Interviewer: The target is a thioredoxin domain-containing protein from leotiomyceta, and the site mixes exposed hydrophobic side chains with acidic ones. How does a nanobody cover the greasy parts without leaving the nearby charges short of partners?

The target sequence: MEEISDFPQYLKASNADGTHILEATAPWCSQCKAIAPFVEKLTKKYPEARFYNYNTDTALQIAQELGANQMPTFHIFKDGELKDSITGAHGKKLEEAVAKNYDGRVEDVE

The starting nanobody: QVQLVESGGGLVQAGGSLRLSCAASGFTSNNYRMNWFRRAPGKEREFVAAILWISGSAFYTDSVQGRFTISRDHAKNTVSLQMNSLRPEDTAVYYCAAIVRRGGLLKSYWGQGTRVTVSA

Computed backbone of the complex, before any changes:
Amino acid sequence: MEEISDFPQYLKASNADGTHILEATAPWCSQCKAIAPFVEKLTKKYPEARFYNYNTDTALQIAQELGANQMPTFHIFKDGELKDSITGAHGKKLEEAVAKNYDGRVEDVE
Amino acid sequence: QVQLVESGGGLVQAGGSLRLSCAASGFTSNNYRMNWFRRAPGKEREFVAAILWISGSAFYTDSVQGRFTISRDHAKNTVSLQMNSLRPEDTAVYYCAAIVRRGGLLKSYWGQGTRVTVSA
Repeated sequence: MEEISDFPQYLKASNADGTHILEATAPWCSQCKAIAPFVEKLTKKYPEARFYNYNTDTALQIAQELGANQMPTFHIFKDGELKDSITGAHGKKLEEAVAKNYDGRVEDVE
Repeated sequence: QVQLVESGGGLVQAGGSLRLSCAASGFTSNNYRMNWFRRAPGKEREFVAAILWISGSAFYTDSVQGRFTISRDHAKNTVSLQMNSLRPEDTAVYYCAAIVRRGGLLKSYWGQGTRVTVSA
């Protein structure tokens, strides 16, 4: 999972073609740590999607633009448009949002 | 409704300069970000520059840092991109875009684009 640390990196990721998922995180976020294994599974199941995180304590302009008041929050971008935001460590909801906005190959994951 | 119209594109020799302008109309809020993107033939859309309307903070992709300057004019409701030291690699259609937070989401408005050709 790639870390986004400044606004130009965010602009590049969020405006790229394809499916891009940006996770709002913080070092103190226990729920972010709890969902991390599920997110890792998703990266393998949806290999044509790109997954990123940003630290809401340091990437202030990204956090302000996206309005992430709770962690984790997952922002689903498709072809440069924000399609959905999933607040909280809700793996099933997150996967449903990713799948809805993904038109690539889906891999089997055990 | 919301309309963005780019101008200022054209043909220029390498090392030259062009100034792009984007006239914006139809906005009812001042809480937005203005952007320039570009698309070269056969390539995906690339972020070039952004400016936050309220603060005036500007951001650039690495390849244009130090050569391009984004600016805004509150009175004319325009955003400009001054492009200096142009290279053939800067050849693209340049698009002005506005990103507005609305209803908890980000909404994008795009102009039709202006073509910039930089000859060797």

Designer: Numbering each chain sequentially, without an antibody scheme, the binder's framework F47 and CDR2 F59 together cover target F7, P8, L11 and Q61. R33 in CDR1 lies against target F7 and L11 and forms a salt bridge with E65. In CDR3, R101 hydrogen-bonds to the backbone of that glutamate, while L106 rests on target E65 and L82. All structures and binding changes here are computed predictions, not measurements.

Interviewer: What is the verdict on R33->M: tighter, looser or the same?

Designer: Looser, as predicted. The methionine variant has no reliable placement on the target, so its contacts are unknown. Methionine is long and flexible but uncharged, which makes loss of the salt bridge to target E65 a plausible cause. R33 stays.

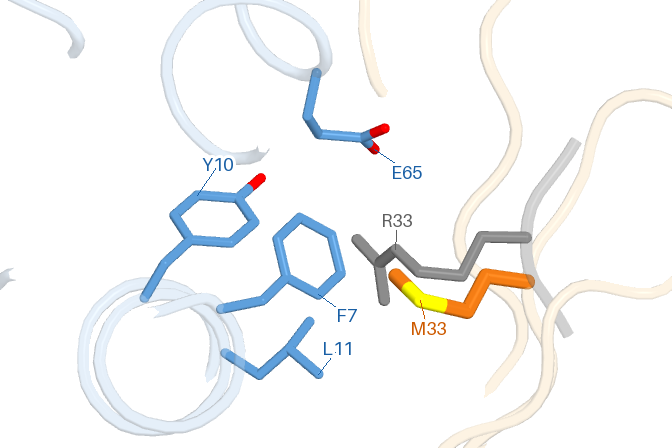
R33->M is shown with the old side chain in gray, the new one in orange, and target F7, Y10, L11 and E65 in blue. In every panel, a dashed line is a polar contact in that particular model; a bond that most other predictions lack is treated as absent in the text.

Interviewer: Does the L106->T variant bind more tightly than the parent sequence?

Designer: No, predicted binding is far weaker. Leucine reaches from CDR3 to target E65 and L82, whereas the threonine variant cannot be positioned with confidence. A shorter, partly polar side chain probably covers that surface poorly, and leucine remains.

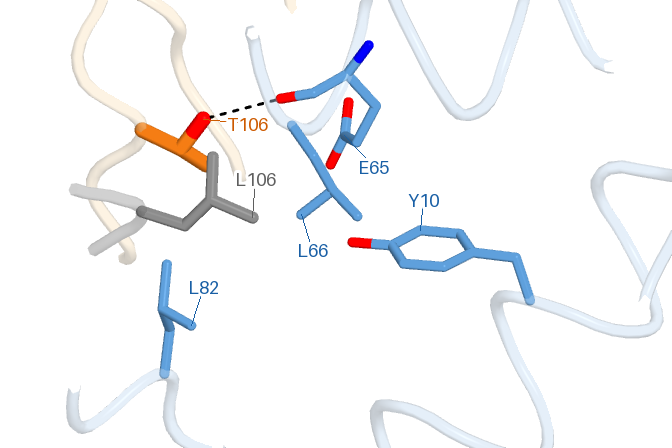
L106->T is shown with target Y10, E65, L66 and L82.

Interviewer: Does F59->V bind less well?

Designer: Yes, it is predicted to bind less well and is dropped. The binder's phenylalanine spans target F7, P8 and Q61. The valine variant's geometry is uncertain, but a small branched side chain is unlikely to replace a broad ring against those helical residues.

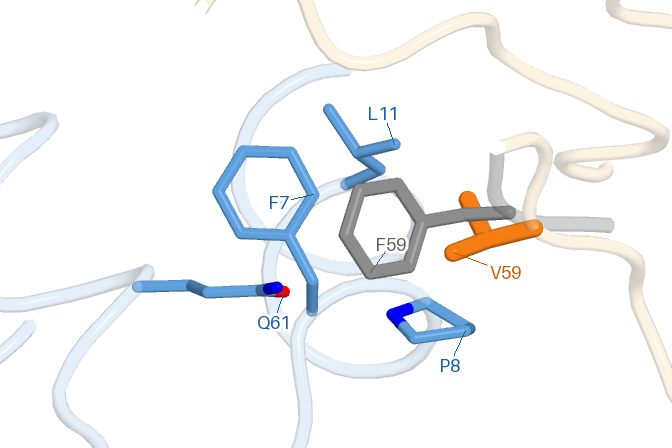
F59->V is shown with target F7, P8, L11 and Q61.

Interviewer: Is I99->T tighter, looser or unchanged?

Designer: Tighter in the prediction, so T99 enters the parent sequence. Neither isoleucine nor the smaller, more polar threonine keeps a consistent contact with the target from this CDR3 position. An effect on loop shape is possible, but the contacts do not explain the gain.

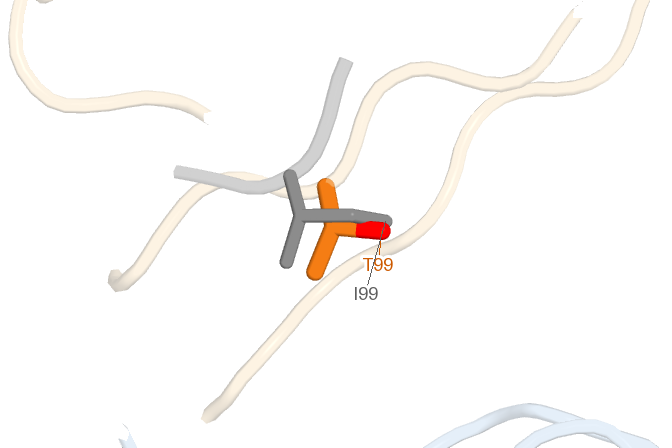
I99->T is shown with no target residue near enough to draw.

Interviewer: Does A50->S improve on that new parent sequence?

Designer: No, modelled binding is weaker, and alanine stays. Either residue at this CDR2 position only grazes target L11, but with serine the binder's R33 loses its packing against L11. The added hydroxyl may disturb the fit around that hydrophobic side chain.

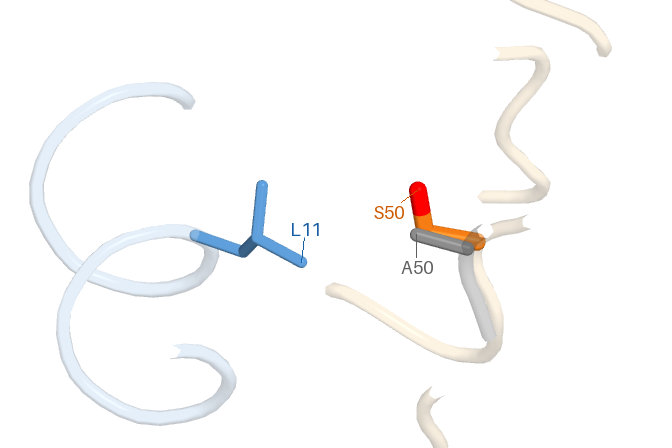
A50->S is shown with target L11.

Interviewer: Does S108->H weaken binding?

Designer: No, it is expected to bind about as well. The CDR3 serine brushes target N15 and G80, while histidine makes a hydrogen bond to the G80 backbone. That bond may only repay the cost of taking both partners out of water. The parent sequence keeps serine.

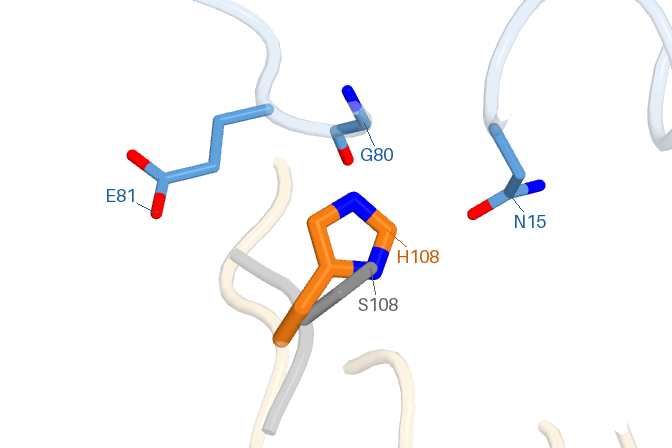
S108->H is shown with target N15, G80 and E81.

Interviewer: Which way does L106->S go?

Designer: Toward looser predicted binding, so it is set aside. Leucine's packing against target E65 and L82 dwindles to a faint touch on L82. As with threonine, the likely problem is too little nonpolar bulk to fill the space.

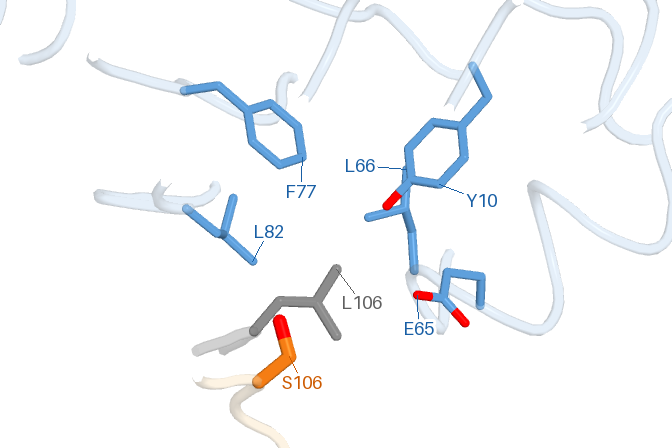
L106->S is shown with target Y10, E65, L66, F77 and L82.

Interviewer: Does L52->E hold the target more tightly?

Designer: No, computed binding is essentially unchanged. In CDR2, leucine skims target Q61 and glutamate skims F7 instead. Meanwhile the binder's R101 trades its hydrogen bond to the backbone of target E65 for a salt bridge with it. These exchanges seem to balance, and the change is not kept.

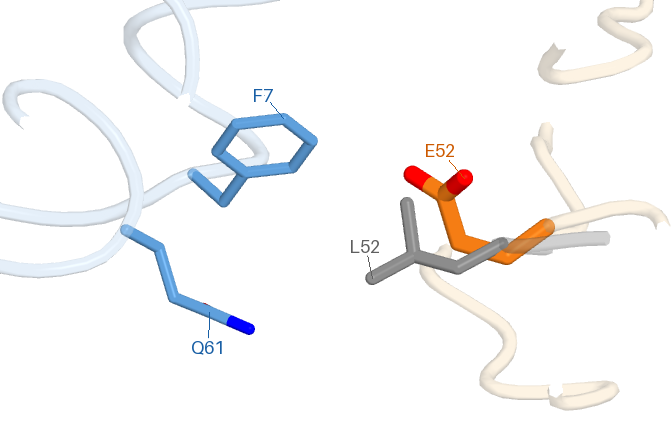
L52->E is shown with target F7 and Q61.

Interviewer: Is S108->M a poorer binder than the parent sequence?

Designer: No, it is predicted to do about as well. Methionine replaces serine's light contacts with packing against target E81, and its backbone hydrogen-bonds to that residue. Restraining a long, flexible side chain may offset the benefit. Serine stays.

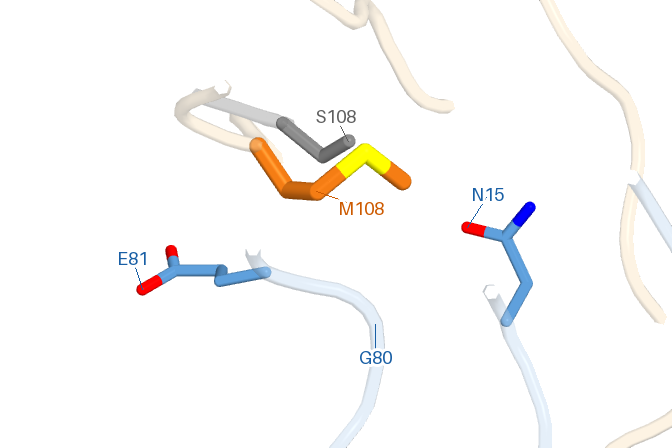
S108->M is shown with target N15, G80 and E81.

Interviewer: With T99 in place, what is the verdict on R33->M?

Designer: Far looser by prediction, so arginine is retained. Methionine preserves the packing against target F7 and L11 but loses the salt bridge to E65. The binder's R101 gains its own salt bridge to E65 without rescuing the variant. I infer that the positive charge matters specifically at position 33.

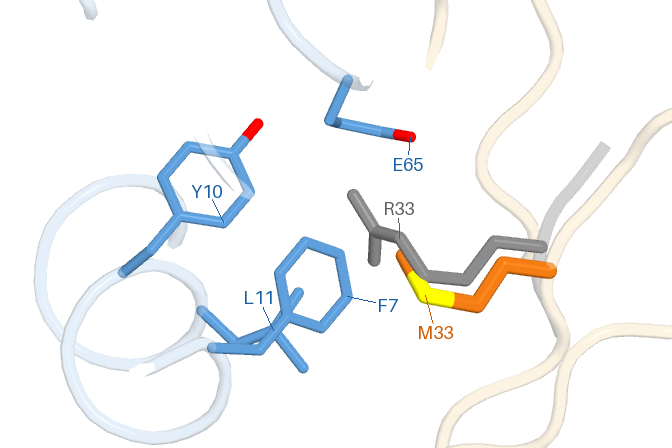
R33->M is shown with target F7, Y10, L11 and E65.

Interviewer: Does R33->F bind more tightly?

Designer: No, it is modelled as much weaker and is discarded. No dependable arrangement of the complex emerges. An aromatic ring might suit target F7 and L11 in principle, but it cannot reproduce arginine's charge pairing with E65.

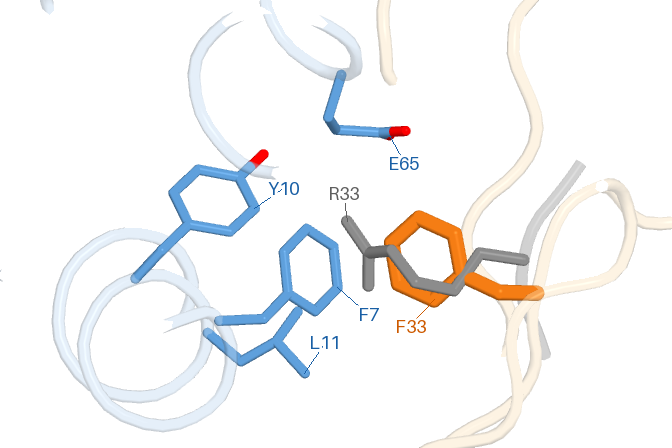
R33->F is shown with target F7, Y10, L11 and E65.

Interviewer: Does F59->I cost any binding?

Designer: Yes, predicted binding falls, and F59 stays. In this parent sequence the ring rests on target F7. Isoleucine contacts both F7 and P8, but the binder's R33 comes away from target L11. Touching more residues need not mean a better fit, and a flat ring may sit better here than a branched chain.

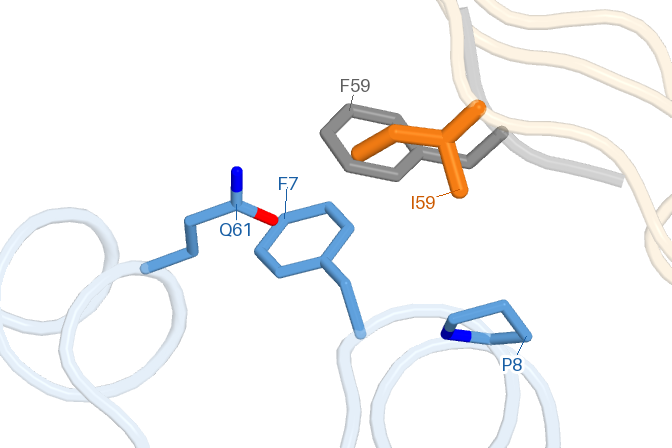
F59->I is shown with target F7, P8 and Q61.

Interviewer: And S108->A: tighter, looser or the same?

Designer: Tighter, as computed, and A108 joins T99 in the parent sequence. Where serine only brushes target N15 and G80, alanine sits against E81 and hydrogen-bonds to it through its own backbone. Its CDR3 neighbours engage too: L105 meets target K83, L106 forms a backbone-to-backbone hydrogen bond with target L82, and K107 leans on target E81. Methionine makes the same kinds of contact with E81 for no gain, so alanine's advantage may be that its small, nonpolar side chain lets the whole segment settle.

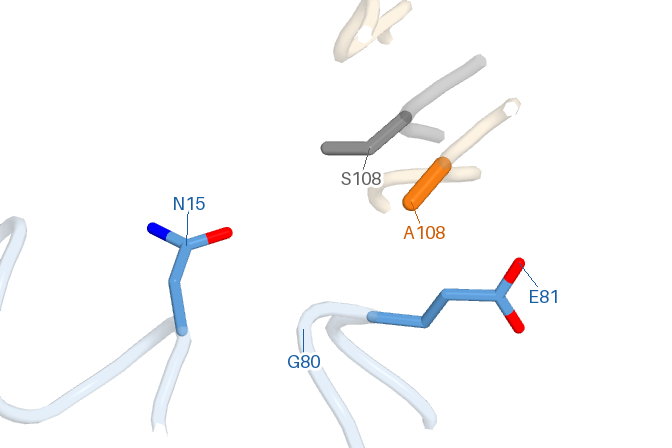
S108->A is shown with target N15, G80 and E81.

Interviewer: On that background, does R33->F tighten binding?

Designer: No, predicted binding is again far weaker, with no trustworthy placement. The added CDR3 contacts apparently cannot make up for removing an arginine that both covers target F7 and L11 and pairs with E65. The parent sequence stands.

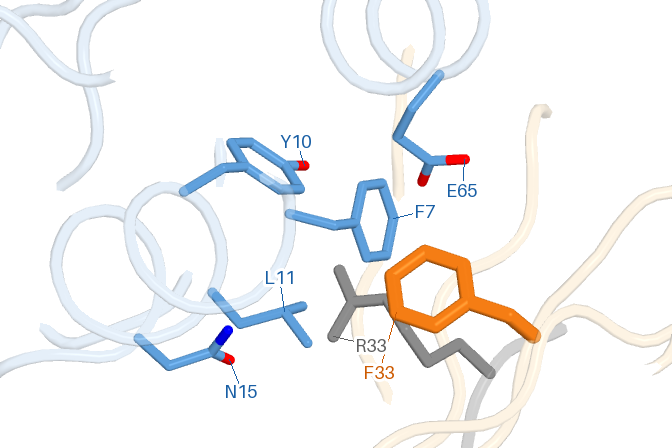
R33->F is shown with target F7, Y10, L11, N15 and E65.

Interviewer: Does the L52->F variant bind less well?

Designer: No, it is predicted to bind better, and F52 is carried forward. Leucine hardly reaches target Q61, whereas phenylalanine packs against target F7, which the binder's F59 also contacts. Fuller aromatic cover of F7 probably outweighs the loss of packing between binder K107 and target E81.

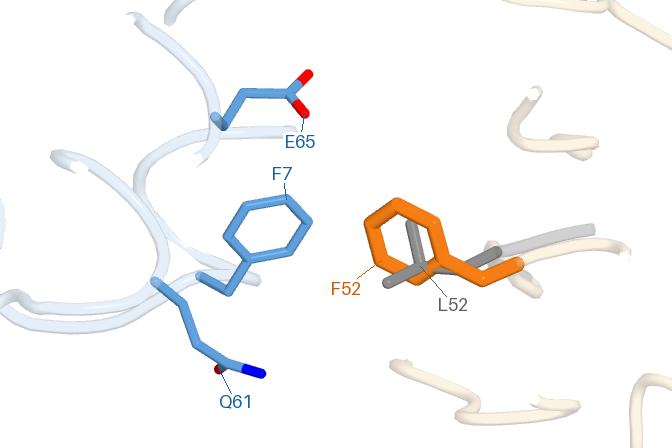
L52->F is shown with target F7, Q61 and E65.

Interviewer: How does L106->F compare with the parent sequence?

Designer: About the same in predicted binding, so leucine stays. Phenylalanine keeps the contacts with target E65, F77 and L82, including the backbone hydrogen bond, and adds L66. Elsewhere, binder F59 reaches target L11 and binder R101 gains a salt bridge to E65, while framework R45 loses a hydrogen bond to the backbone of target D79. The site seems to accept extra bulk without rewarding it.

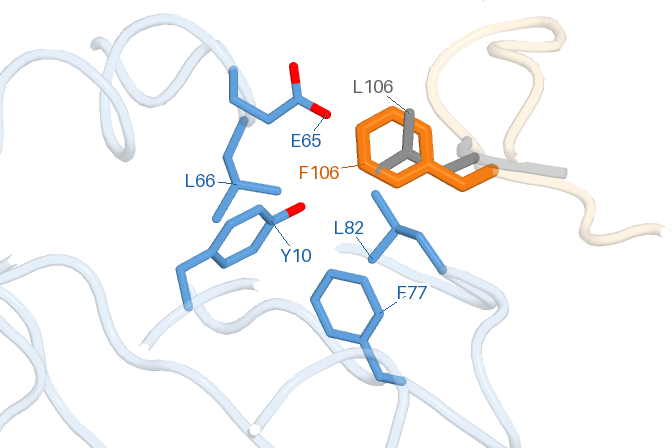
L106->F is shown with target Y10, E65, L66, F77 and L82.

Interviewer: Is F59->M a tighter binder?

Designer: No, computed binding is far weaker, and the ring is kept. Methionine holds on to target F7 and picks up L11, but gives up P8 and Q61. The losses spread: binder F47 leaves target K12, binder L105 leaves target K83, and binder L106 loses its backbone bond to target L82. This suggests that F59 helps set how the whole nanobody sits.

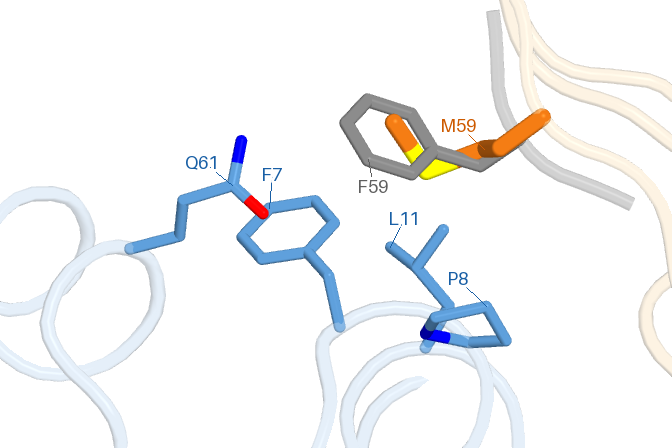
F59->M is shown with target F7, P8, L11 and Q61.

Interviewer: Does R33->D bind less well?

Designer: Yes, far less well by prediction, and it is rejected. Arginine here contacts target L11 and pairs with E65, while the aspartate variant's position is unresolved. Aspartate is short and negative, so it would presumably lose the reach and turn attraction to E65 into repulsion.

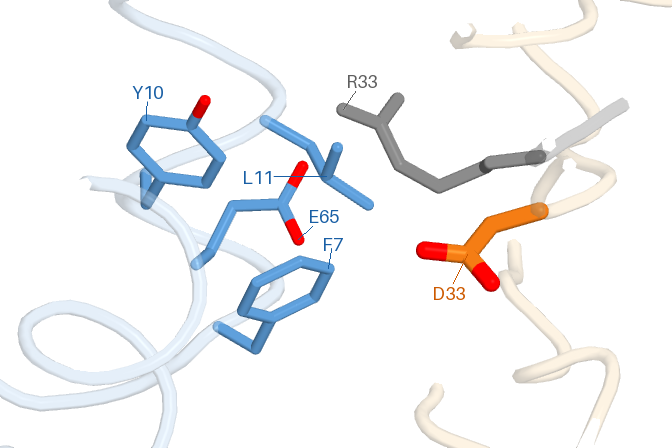
R33->D is shown with target F7, Y10, L11 and E65.

Interviewer: Which design comes out best overall?

Designer: I99->T + S108->A + L52->F. It is predicted to bind far better than the starting nanobody, and its interface is modelled with confidence.

Its sequence is: QVQLVESGGGLVQAGGSLRLSCAASGFTSNNYRMNWFRRAPGKEREFVAAIFWISGSAFYTDSVQGRFTISRDHAKNTVSLQMNSLRPEDTAVYYCAATVRRGGLLKAYWGQGTRVTVSA

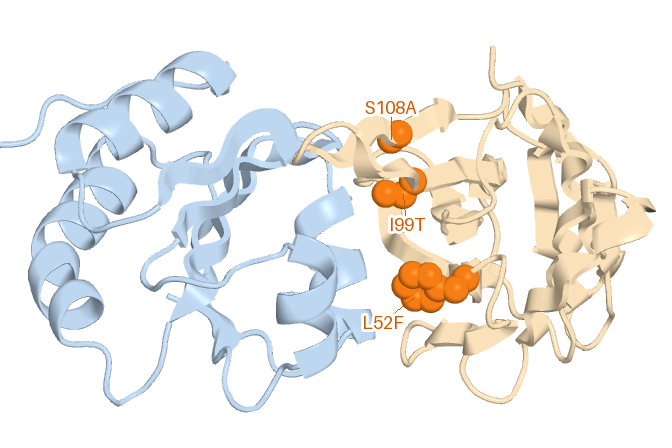
The whole final complex is shown with the target in pale blue, the binder in pale orange, and the side chains changed by I99->T + S108->A + L52->F as orange spheres.

Interviewer: So what does this target want from a binder?

Designer: The predictions favor arginine at binder position 33, pairing with target E65, and phenylalanines at 52 and 59 around target F7. In CDR3 they favor a large hydrophobic residue at 106, leucine or phenylalanine, against target E65, F77 and L82, and alanine at 108, with the loop lying along the target strand from E81 to K83. Threonine at binder position 99 helps for reasons the contacts leave open.

The framework takes part too, though no variant tests it. Its F47 covers target P8, L11 and K12, its F37 meets target N15, its R39 and R45 pair with target D17, and its E44 pairs with target R50.

In the binder, the predictions argue against hydrophobic or acidic replacements at 33, aliphatic side chains or methionine at 59, small polar residues at 106, and serine at 50. They favor well-fitted hydrophobic cover with the charge pair to target E65 intact, and an extra contact alone is no assurance of a gain.